# Exploring a nanobody interface, swap by swap

The target is a polymerase beta nucleotidyltransferase domain-containing protein from Bacillota.

Target sequence: MNFGLKDEDLDELNNLFGRYPEVEKVIIFGSRAMGNYKKGSDVDLAITGKEVTQETINQINYWLNEESSMPYFFDVIQYEQISNESLKQHIEENGYSLPLY

Starting nanobody, numbered sequentially rather than by an antibody scheme: QVQLVESGGGLVRTGGSLRLSCAASGSISSLTKFKWYRQAPGLQREWIATINVLGNTNYASSVEGRFTGSRENEETVYLYLNNLEPEDTAVYYCEVRDIVTGDSYWGQGTQVTVSS

Co-folded model of the target and the binder:
Amino acid sequence: MNFGLKDEDLDELNNLFGRYPEVEKVIIFGSRAMGNYKKGSDVDLAITGKEVTQETINQINYWLNEESSMPYFFDVIQYEQISNESLKQHIEENGYSLPLY
Amino acid sequence: QVQLVESGGGLVRTGGSLRLSCAASGSISSLTKFKWYRQAPGLQREWIATINVLGNTNYASSVEGRFTGSRENEETVYLYLNNLEPEDTAVYYCEVRDIVTGDSYWGQGTQVTVSS
Repeated sequence: MNFGLKDEDLDELNNLFGRYPEVEKVIIFGSRAMGNYKKGSDVDLAITGKEVTQETINQINYWLNEESSMPYFFDVIQYEQISNESLKQHIEENGYSLPLY
Repeated sequence: QVQLVESGGGLVRTGGSLRLSCAASGSISSLTKFKWYRQAPGLQREWIATINVLGNTNYASSVEGRFTGSRENEETVYLYLNNLEPEDTAVYYCEVRDIVTGDSYWGQGTQVTVSS
């Protein structure tokens, strides 16, 4: 399953997340994980890691949306900061962990 | 069906401030994000802000530092427009997206006019 992303997009994500050793898992969720995404759907990502900080999240969002040439809007959140139980359940039941190299 | 209503637009002088609001009604899930856009006459619609499912905000560089988005609840968001310039004159649109279904709904827009 490629979530409407190209192989080079997935490679670029892997390269970015590889620069952040504090990131332990990257989980795609939302409509792309459900397989019902539309053209223009955001790429919704949740990251996990005990050493992940708000600066980690800010830098990753900045790079993906301002520096990358990929034609998507990315919305990266920290899984450990989620308080909404419906969101946690959605991610747990329907999210897919992206392979990190 | 989901219906969106934007409000709070108006005429203001350069350097002024406005608060826009976007209220959704109907069958809306709790897993949504809101986006703000604007369209100046003769230009393409421009994305300016996203308020994500956690209530966190991201901004286009053109408005960062001057505009602030916030989420009151699952159905209502605001956009605070500060230090307005004539170039901010546009119709401002709100979009709500269901993050699970990918469904998207738009308002009809609210006019903001910034005078010298």

All structures and binding effects described here are computed predictions, not measurements.

## Candidate 1: L54R/I99V

What does L54R/I99V do to the binder's affinity for the target?

Result: It lowers predicted affinity sharply. In the starting design, which remains the running best, binder L54 rests against target I77, while binder I99 lies against target F29 and shares a backbone hydrogen bond with target S31. The variant cannot be placed reliably on the target. Adding charge at one hydrophobic contact or shortening the side chain at the other could be responsible.

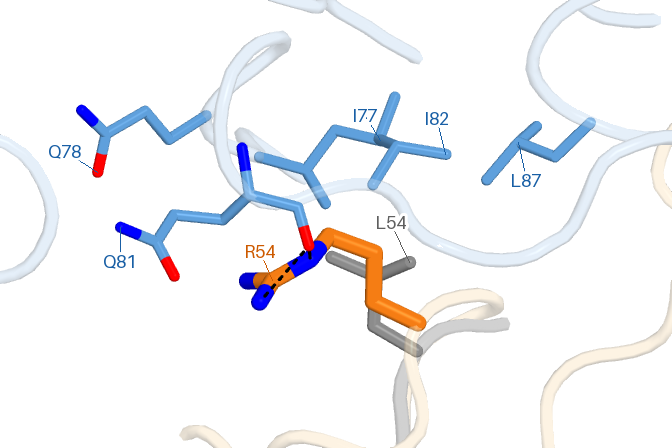
L54R beside target I77, Q81 and I82, with the old side chain gray, the new one orange and target residues blue. Dashes in these pictures mark polar contacts in a single prediction; the text goes by what most predictions agree on, which may be fewer bonds.

## Candidate 2: I99E/G102Q

Does the I99E/G102Q variant bind more tightly than the running best?

Result: No, it is predicted to bind far less tightly. No dependable bound arrangement emerges, so only the old contacts offer clues. Glutamate would bring a negative charge to the contact with target F29, and glutamine adds bulk where binder G102 only grazes target S31 and K38.

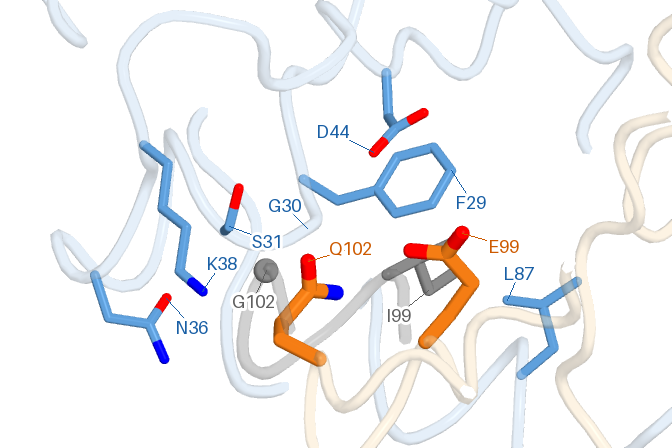
I99E/G102Q with target F29, S31, K38 and D44.

## Candidate 3: N52K/V100W

Does N52K/V100W make the binder stick better?

Result: No, modelled binding becomes much worse. Before the swaps, binder N52 hydrogen-bonds to target D75, and binder V100 nestles against target M34 and H90. Afterward, the binder's placement is uncertain. Lysine might suit an aspartate in charge yet be too long here, or tryptophan might overfill the valine's space.

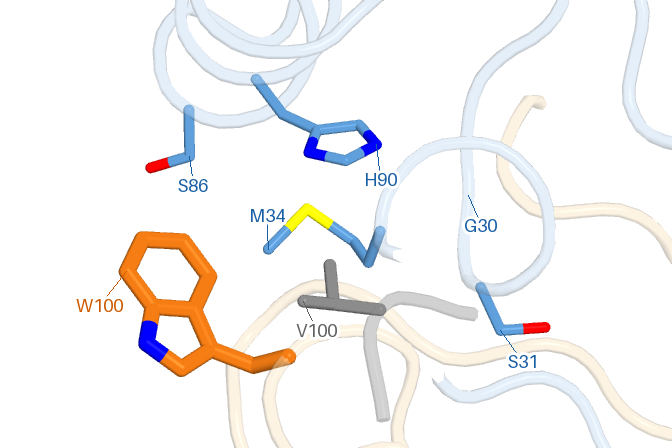
V100W, laid onto the earlier design's pose, near target M34, S86 and H90.

## Candidate 4: L54K/G102E

With L54K/G102E, does the binder become less sticky toward the target?

Result: Yes, it is predicted to be far less sticky. Binder K54 keeps the contact with target I77 and reaches Q81, while binder E102 gains hydrogen bonds to target S31 and S41. However, the salt bridges from binder R97 to target D42 and from binder D103 to target K38 disappear, and R97 ends up near that positively charged lysine. The disrupted charge pairing probably outweighs the new contacts.

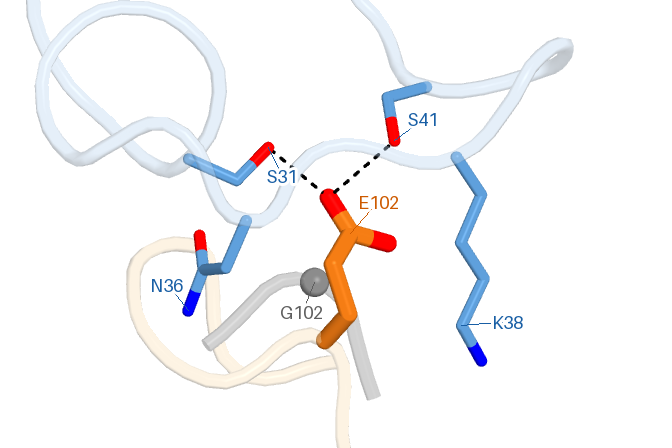
G102E among target S31, N36, K38 and S41.

## Candidate 5: K33R/T101S

How does K33R/T101S rate as a change to binding?

Result: Harmful, according to the prediction. Binder R33 keeps the lysine's salt bridges to target D42, D44 and D75 and adds packing against D75. Binder S101, like the threonine, only brushes the target. The contacts do not explain the loss, though arginine's broader tip may fit this acidic cluster less comfortably.

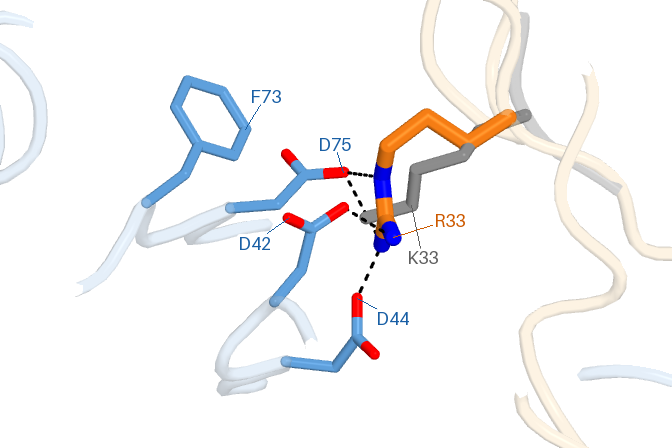
K33R with target D42, D44, F73 and D75.

## Candidate 6: N58Y/T101S

What does N58Y/T101S do to affinity?

Result: It raises predicted affinity, and both swaps enter the running best. Binder N58 has no lasting contact, whereas tyrosine packs against and hydrogen-bonds to target N61 and D75, and also bonds to the backbone of target V76. Binder S101 gains a backbone hydrogen bond to target K38, while binder I99 loses its packing with target F29. The tyrosine's reach and hydroxyl offer a plausible explanation, although the two swaps are not tested separately.

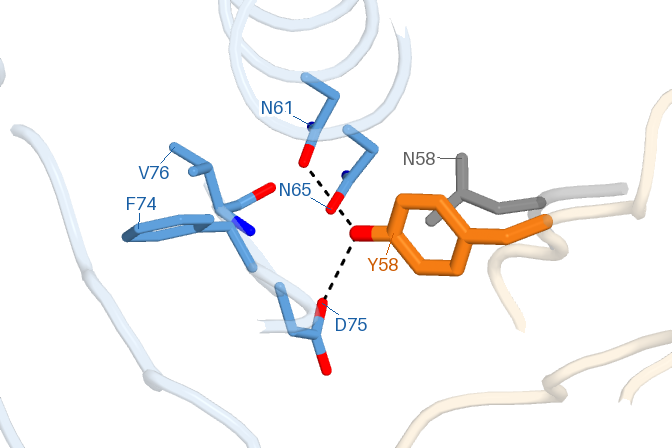
N58Y beside target N61, D75 and V76.

## Candidate 7: S30D/L31V

Does the S30D/L31V variant bind more tightly than the running best?

Result: No, its computed binding is far weaker. Binder D30 turns glancing contacts with target N84 and S86 into hydrogen bonds, and binder V31 still meets target S86 and L87. Elsewhere, binder Y58 loses its bond to target V76, and backbone bonds shift along the binder's CDR3 loop. The shorter valine may seat the binder differently, but the cause is not isolated.

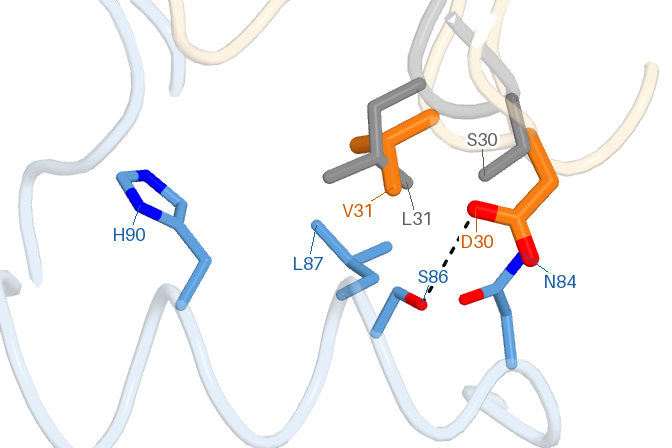
S30D/L31V facing target N84, S86, L87 and H90.

## Candidate 8: S30E/T57V

Does S30E/T57V help the binder stick to the target?

Result: Yes, predicted binding improves, and both swaps are carried forward. Where serine scarcely reaches the target, binder E30 lies against target S86 and hydrogen-bonds to it. Binder position 57 makes no stable contact before or after, and binder S101 loses its bond to target K38. Glutamate's length may help, though an indirect contribution from V57 is also possible.

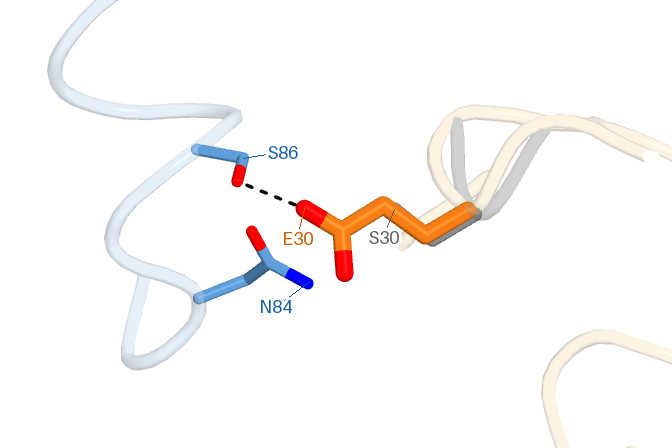
S30E next to target N84 and S86.

## Candidate 9: V53I/D98E

With V53I/D98E, does the binder become less sticky?

Result: Yes, much less sticky in the model. Binder I53 touches target L87 as valine does, and binder position 98 has no persistent contact in either form. Yet binder Y58 loses its packing on target F73 and its hydrogen bond to target D75. Added bulk may nudge the binder's CDR2 loop, which holds both 53 and 58, out of position.

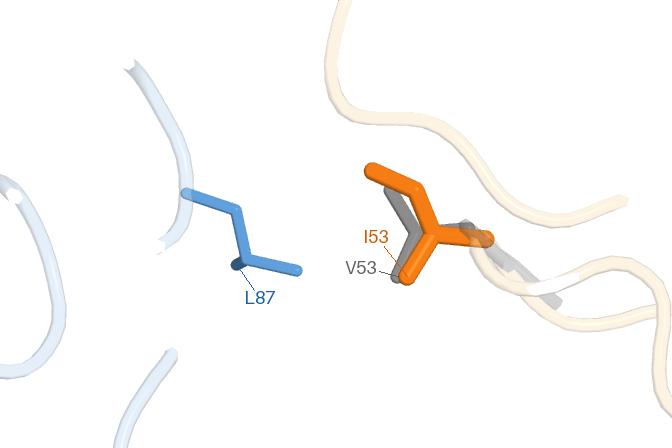
V53I beside target L87.

## Candidate 10: I28L/V53I

How does I28L/V53I rate as a change to binding?

Result: It is predicted to be very harmful. Neither residue at binder position 28 engages the target, and binder I53 still meets target L87. Once more, binder Y58 loses contacts with target F73 and D75. The repeated pattern casts suspicion on the shared V53I, suggesting little room for an extra carbon.

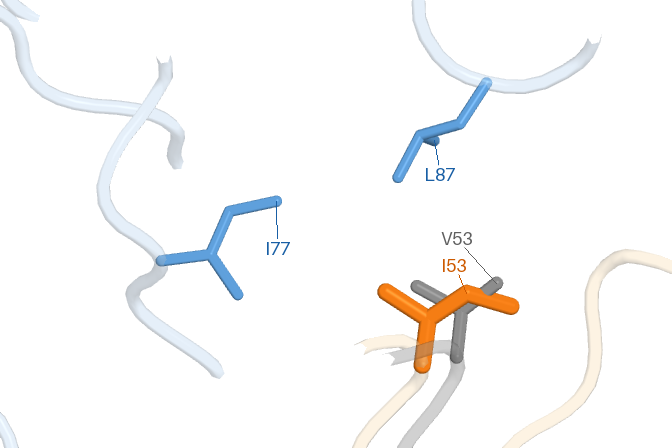
V53I with target I77 and L87.

## Candidate 11: I28L/T32N

What does I28L/T32N do to affinity?

Result: Nothing meaningful; predicted affinity holds steady, and neither swap is kept. Neither position has a stable target contact before or after. Binder I99 regains packing with target F29, while binder E30 loses packing with target S86. That I28L is tolerated here further implicates V53I in the previous candidate.

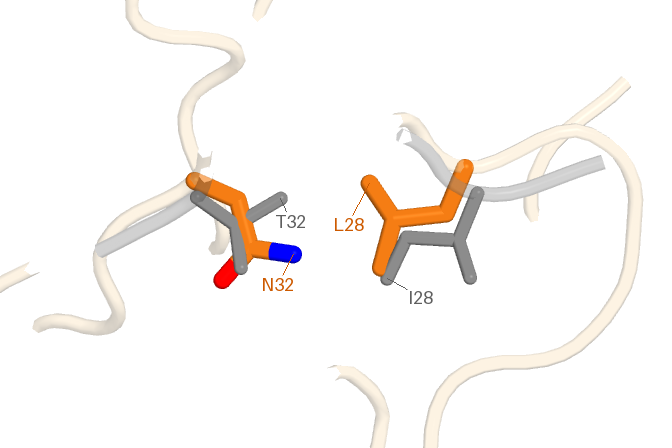
I28L/T32N, with no target residue near enough to draw.

## Candidate 12: K33Y/S101T

Does the K33Y/S101T variant bind more tightly than the running best?

Result: No, it is expected to bind far less tightly. Binder Y33 hydrogen-bonds to target D42 and D44, but the lysine's salt bridges to these residues and to D75 are gone. Binder T101 gains a backbone bond to target K38, while binder T50 and Y58 lose their packing on target F73. A bulky neutral ring is probably a poor substitute for a positive charge among aspartates.

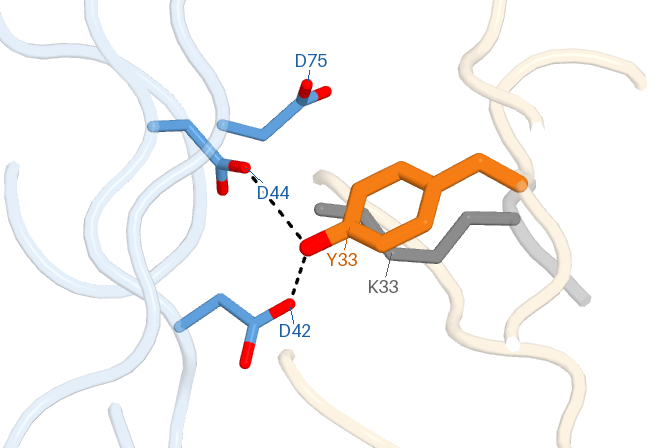
K33Y facing target D42, D44 and D75.

## Candidate 13: T32N/D98E

Does T32N/D98E make the binder stick better?

Result: Yes, modelled binding improves, and both swaps join the running best. Neither position holds a lasting target contact before or after. Binder I99 regains packing with target F29 and binder E30 loses packing with target S86, but the same shifts accompany no gain in candidate 11. The contacts therefore leave this improvement unexplained; an effect on loop shape is one possibility.

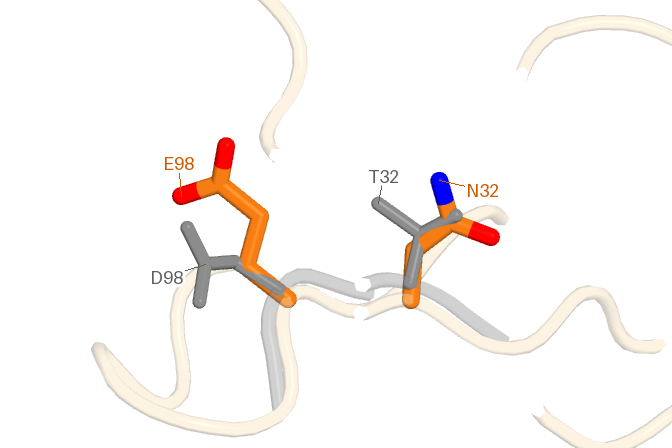
T32N/D98E, with no target residue close enough to appear.

## Candidate 14: I28L/Y58N

With I28L/Y58N, does the binder become less sticky?

Result: Yes, it is predicted to be less sticky. Binder position 28 still does not engage the target. Restoring asparagine at binder position 58 trades the tyrosine's network with target N61, F73, D75 and V76 for a faint touch on N61. Since I28L appears tolerable in candidate 11, losing the tyrosine is the likelier cause.

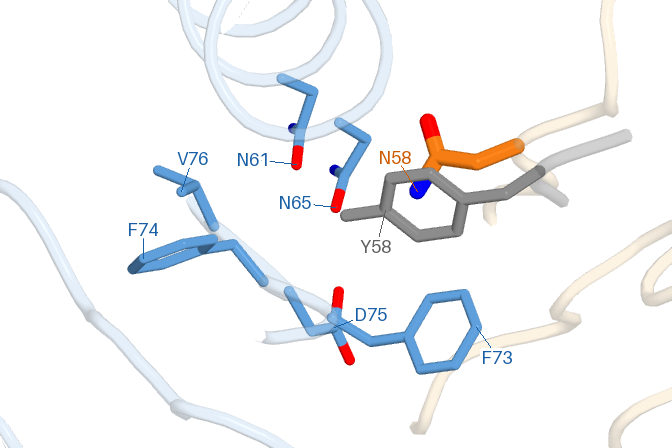
Y58N near target N61, F73, D75 and V76.

## Candidate 15: Y58F/V100F

How does Y58F/V100F rate as a change to binding?

Result: Strongly harmful, by the prediction. Lacking the hydroxyl, binder F58 loses the tyrosine's hydrogen bonds and retains only packing against target N61. Binder F100 keeps its backbone bond to target N36 and its contact with H90, but no longer rests on M34. Both the missing hydroxyl and an oversized ring at 100 may contribute.

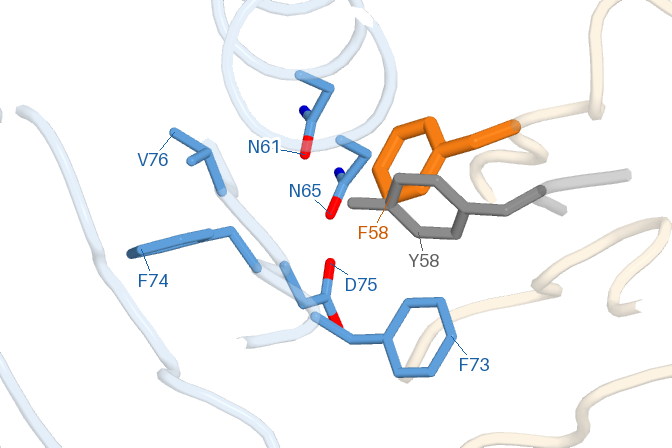
Y58F with target N61, F73, D75 and V76.

## Candidate 16: E30D/L31I

What does E30D/L31I do to affinity?

Result: Computed affinity stays about the same, and the running best is unchanged. Binder D30 hydrogen-bonds to target N84 instead of S86, and binder I31 preserves the leucine's packing against target S86 and L87. This hints that valine, rather than aspartate, is the difficulty in candidate 7, although the surrounding sequences differ.

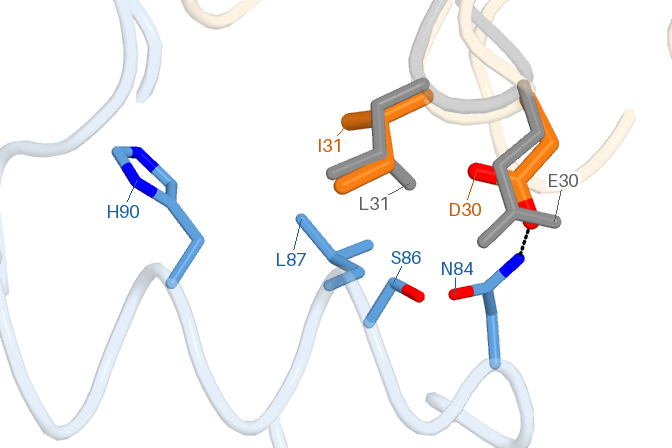
E30D/L31I alongside target N84, S86, L87 and H90.

## Candidate 17: L31S/R97P

Does the L31S/R97P variant bind more tightly than the running best?

Result: No, predicted binding is far weaker. The small serine at binder position 31 gives up the packing against target S86 and L87. Binder P97 loses the arginine's salt bridge to target D42 and its hydrogen bond to the backbone of target G40. Either loss could matter, and proline may also distort CDR3.

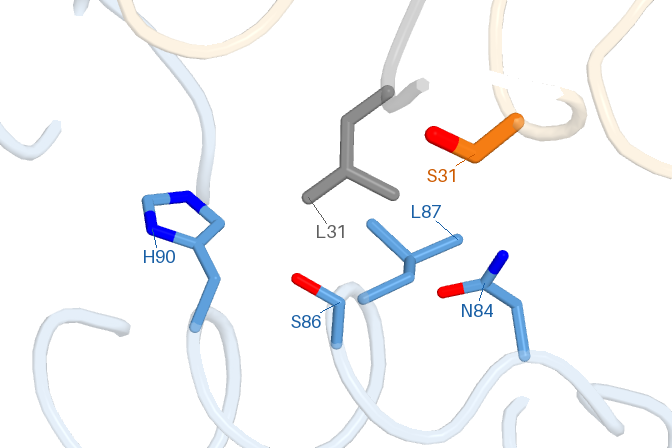
L31S near target N84, S86, L87 and H90.

## Candidate 18: Y58G/I99H

Does Y58G/I99H make the binder stick better?

Result: No, it makes predicted binding much worse. Binder G58 keeps none of the tyrosine's contacts. Binder H99 retains the packing on target F29 and the backbone bond with target S31, and adds a hydrogen bond to target D44. That addition apparently cannot offset losing the tyrosine, though histidine's own effect is unknown.

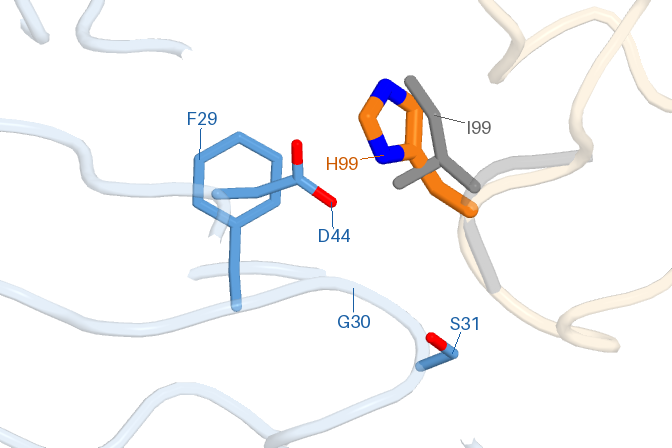
I99H among target F29, G30, S31 and D44.

## Which design comes out best?

Candidate 13 does, with predicted binding far better than that of the starting design. It carries S30E/T32N/T57V/N58Y/D98E/T101S.

Final sequence: QVQLVESGGGLVRTGGSLRLSCAASGSISELNKFKWYRQAPGLQREWIATINVLGNVYYASSVEGRFTGSRENEETVYLYLNNLEPEDTAVYYCEVREIVSGDSYWGQGTQVTVSS

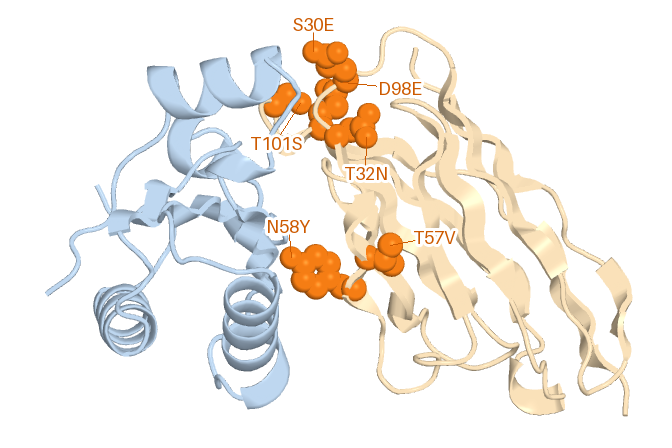
The final complex, with the target pale blue, the binder pale orange and side chains that differ from the start as orange spheres.

## What does this target want from a binder?

The predictions favor positive charge facing the target's aspartates. Binder K33 pairs with target D42, D44 and D75, and binder K35 and R97 also pair with D42. Nearby, binder D103 complements target K38, and binder N52 hydrogen-bonds to target D75.

They also favor tyrosine at binder position 58, which combines ring packing and hydrogen bonding across target N61, F73, D75 and V76. An acidic residue at binder position 30 can hydrogen-bond to target S86 or N84.

Around these polar contacts, the favored side chains are aliphatic and closely sized. The binder sets leucine or isoleucine at 31 against target S86 and L87, V53 against target L87, L54 against target I77 and I82, I99 against target F29, and V100 against target M34 and H90.

Because the swaps come in pairs, individual blame remains an inference. Still, the predictions argue against replacing binder K33, Y58 or R97, putting charge at 54 or 99, shrinking 31, or enlarging 53, 100 or 102. New hydrogen bonds do not appear to be worth the loss of established salt bridges.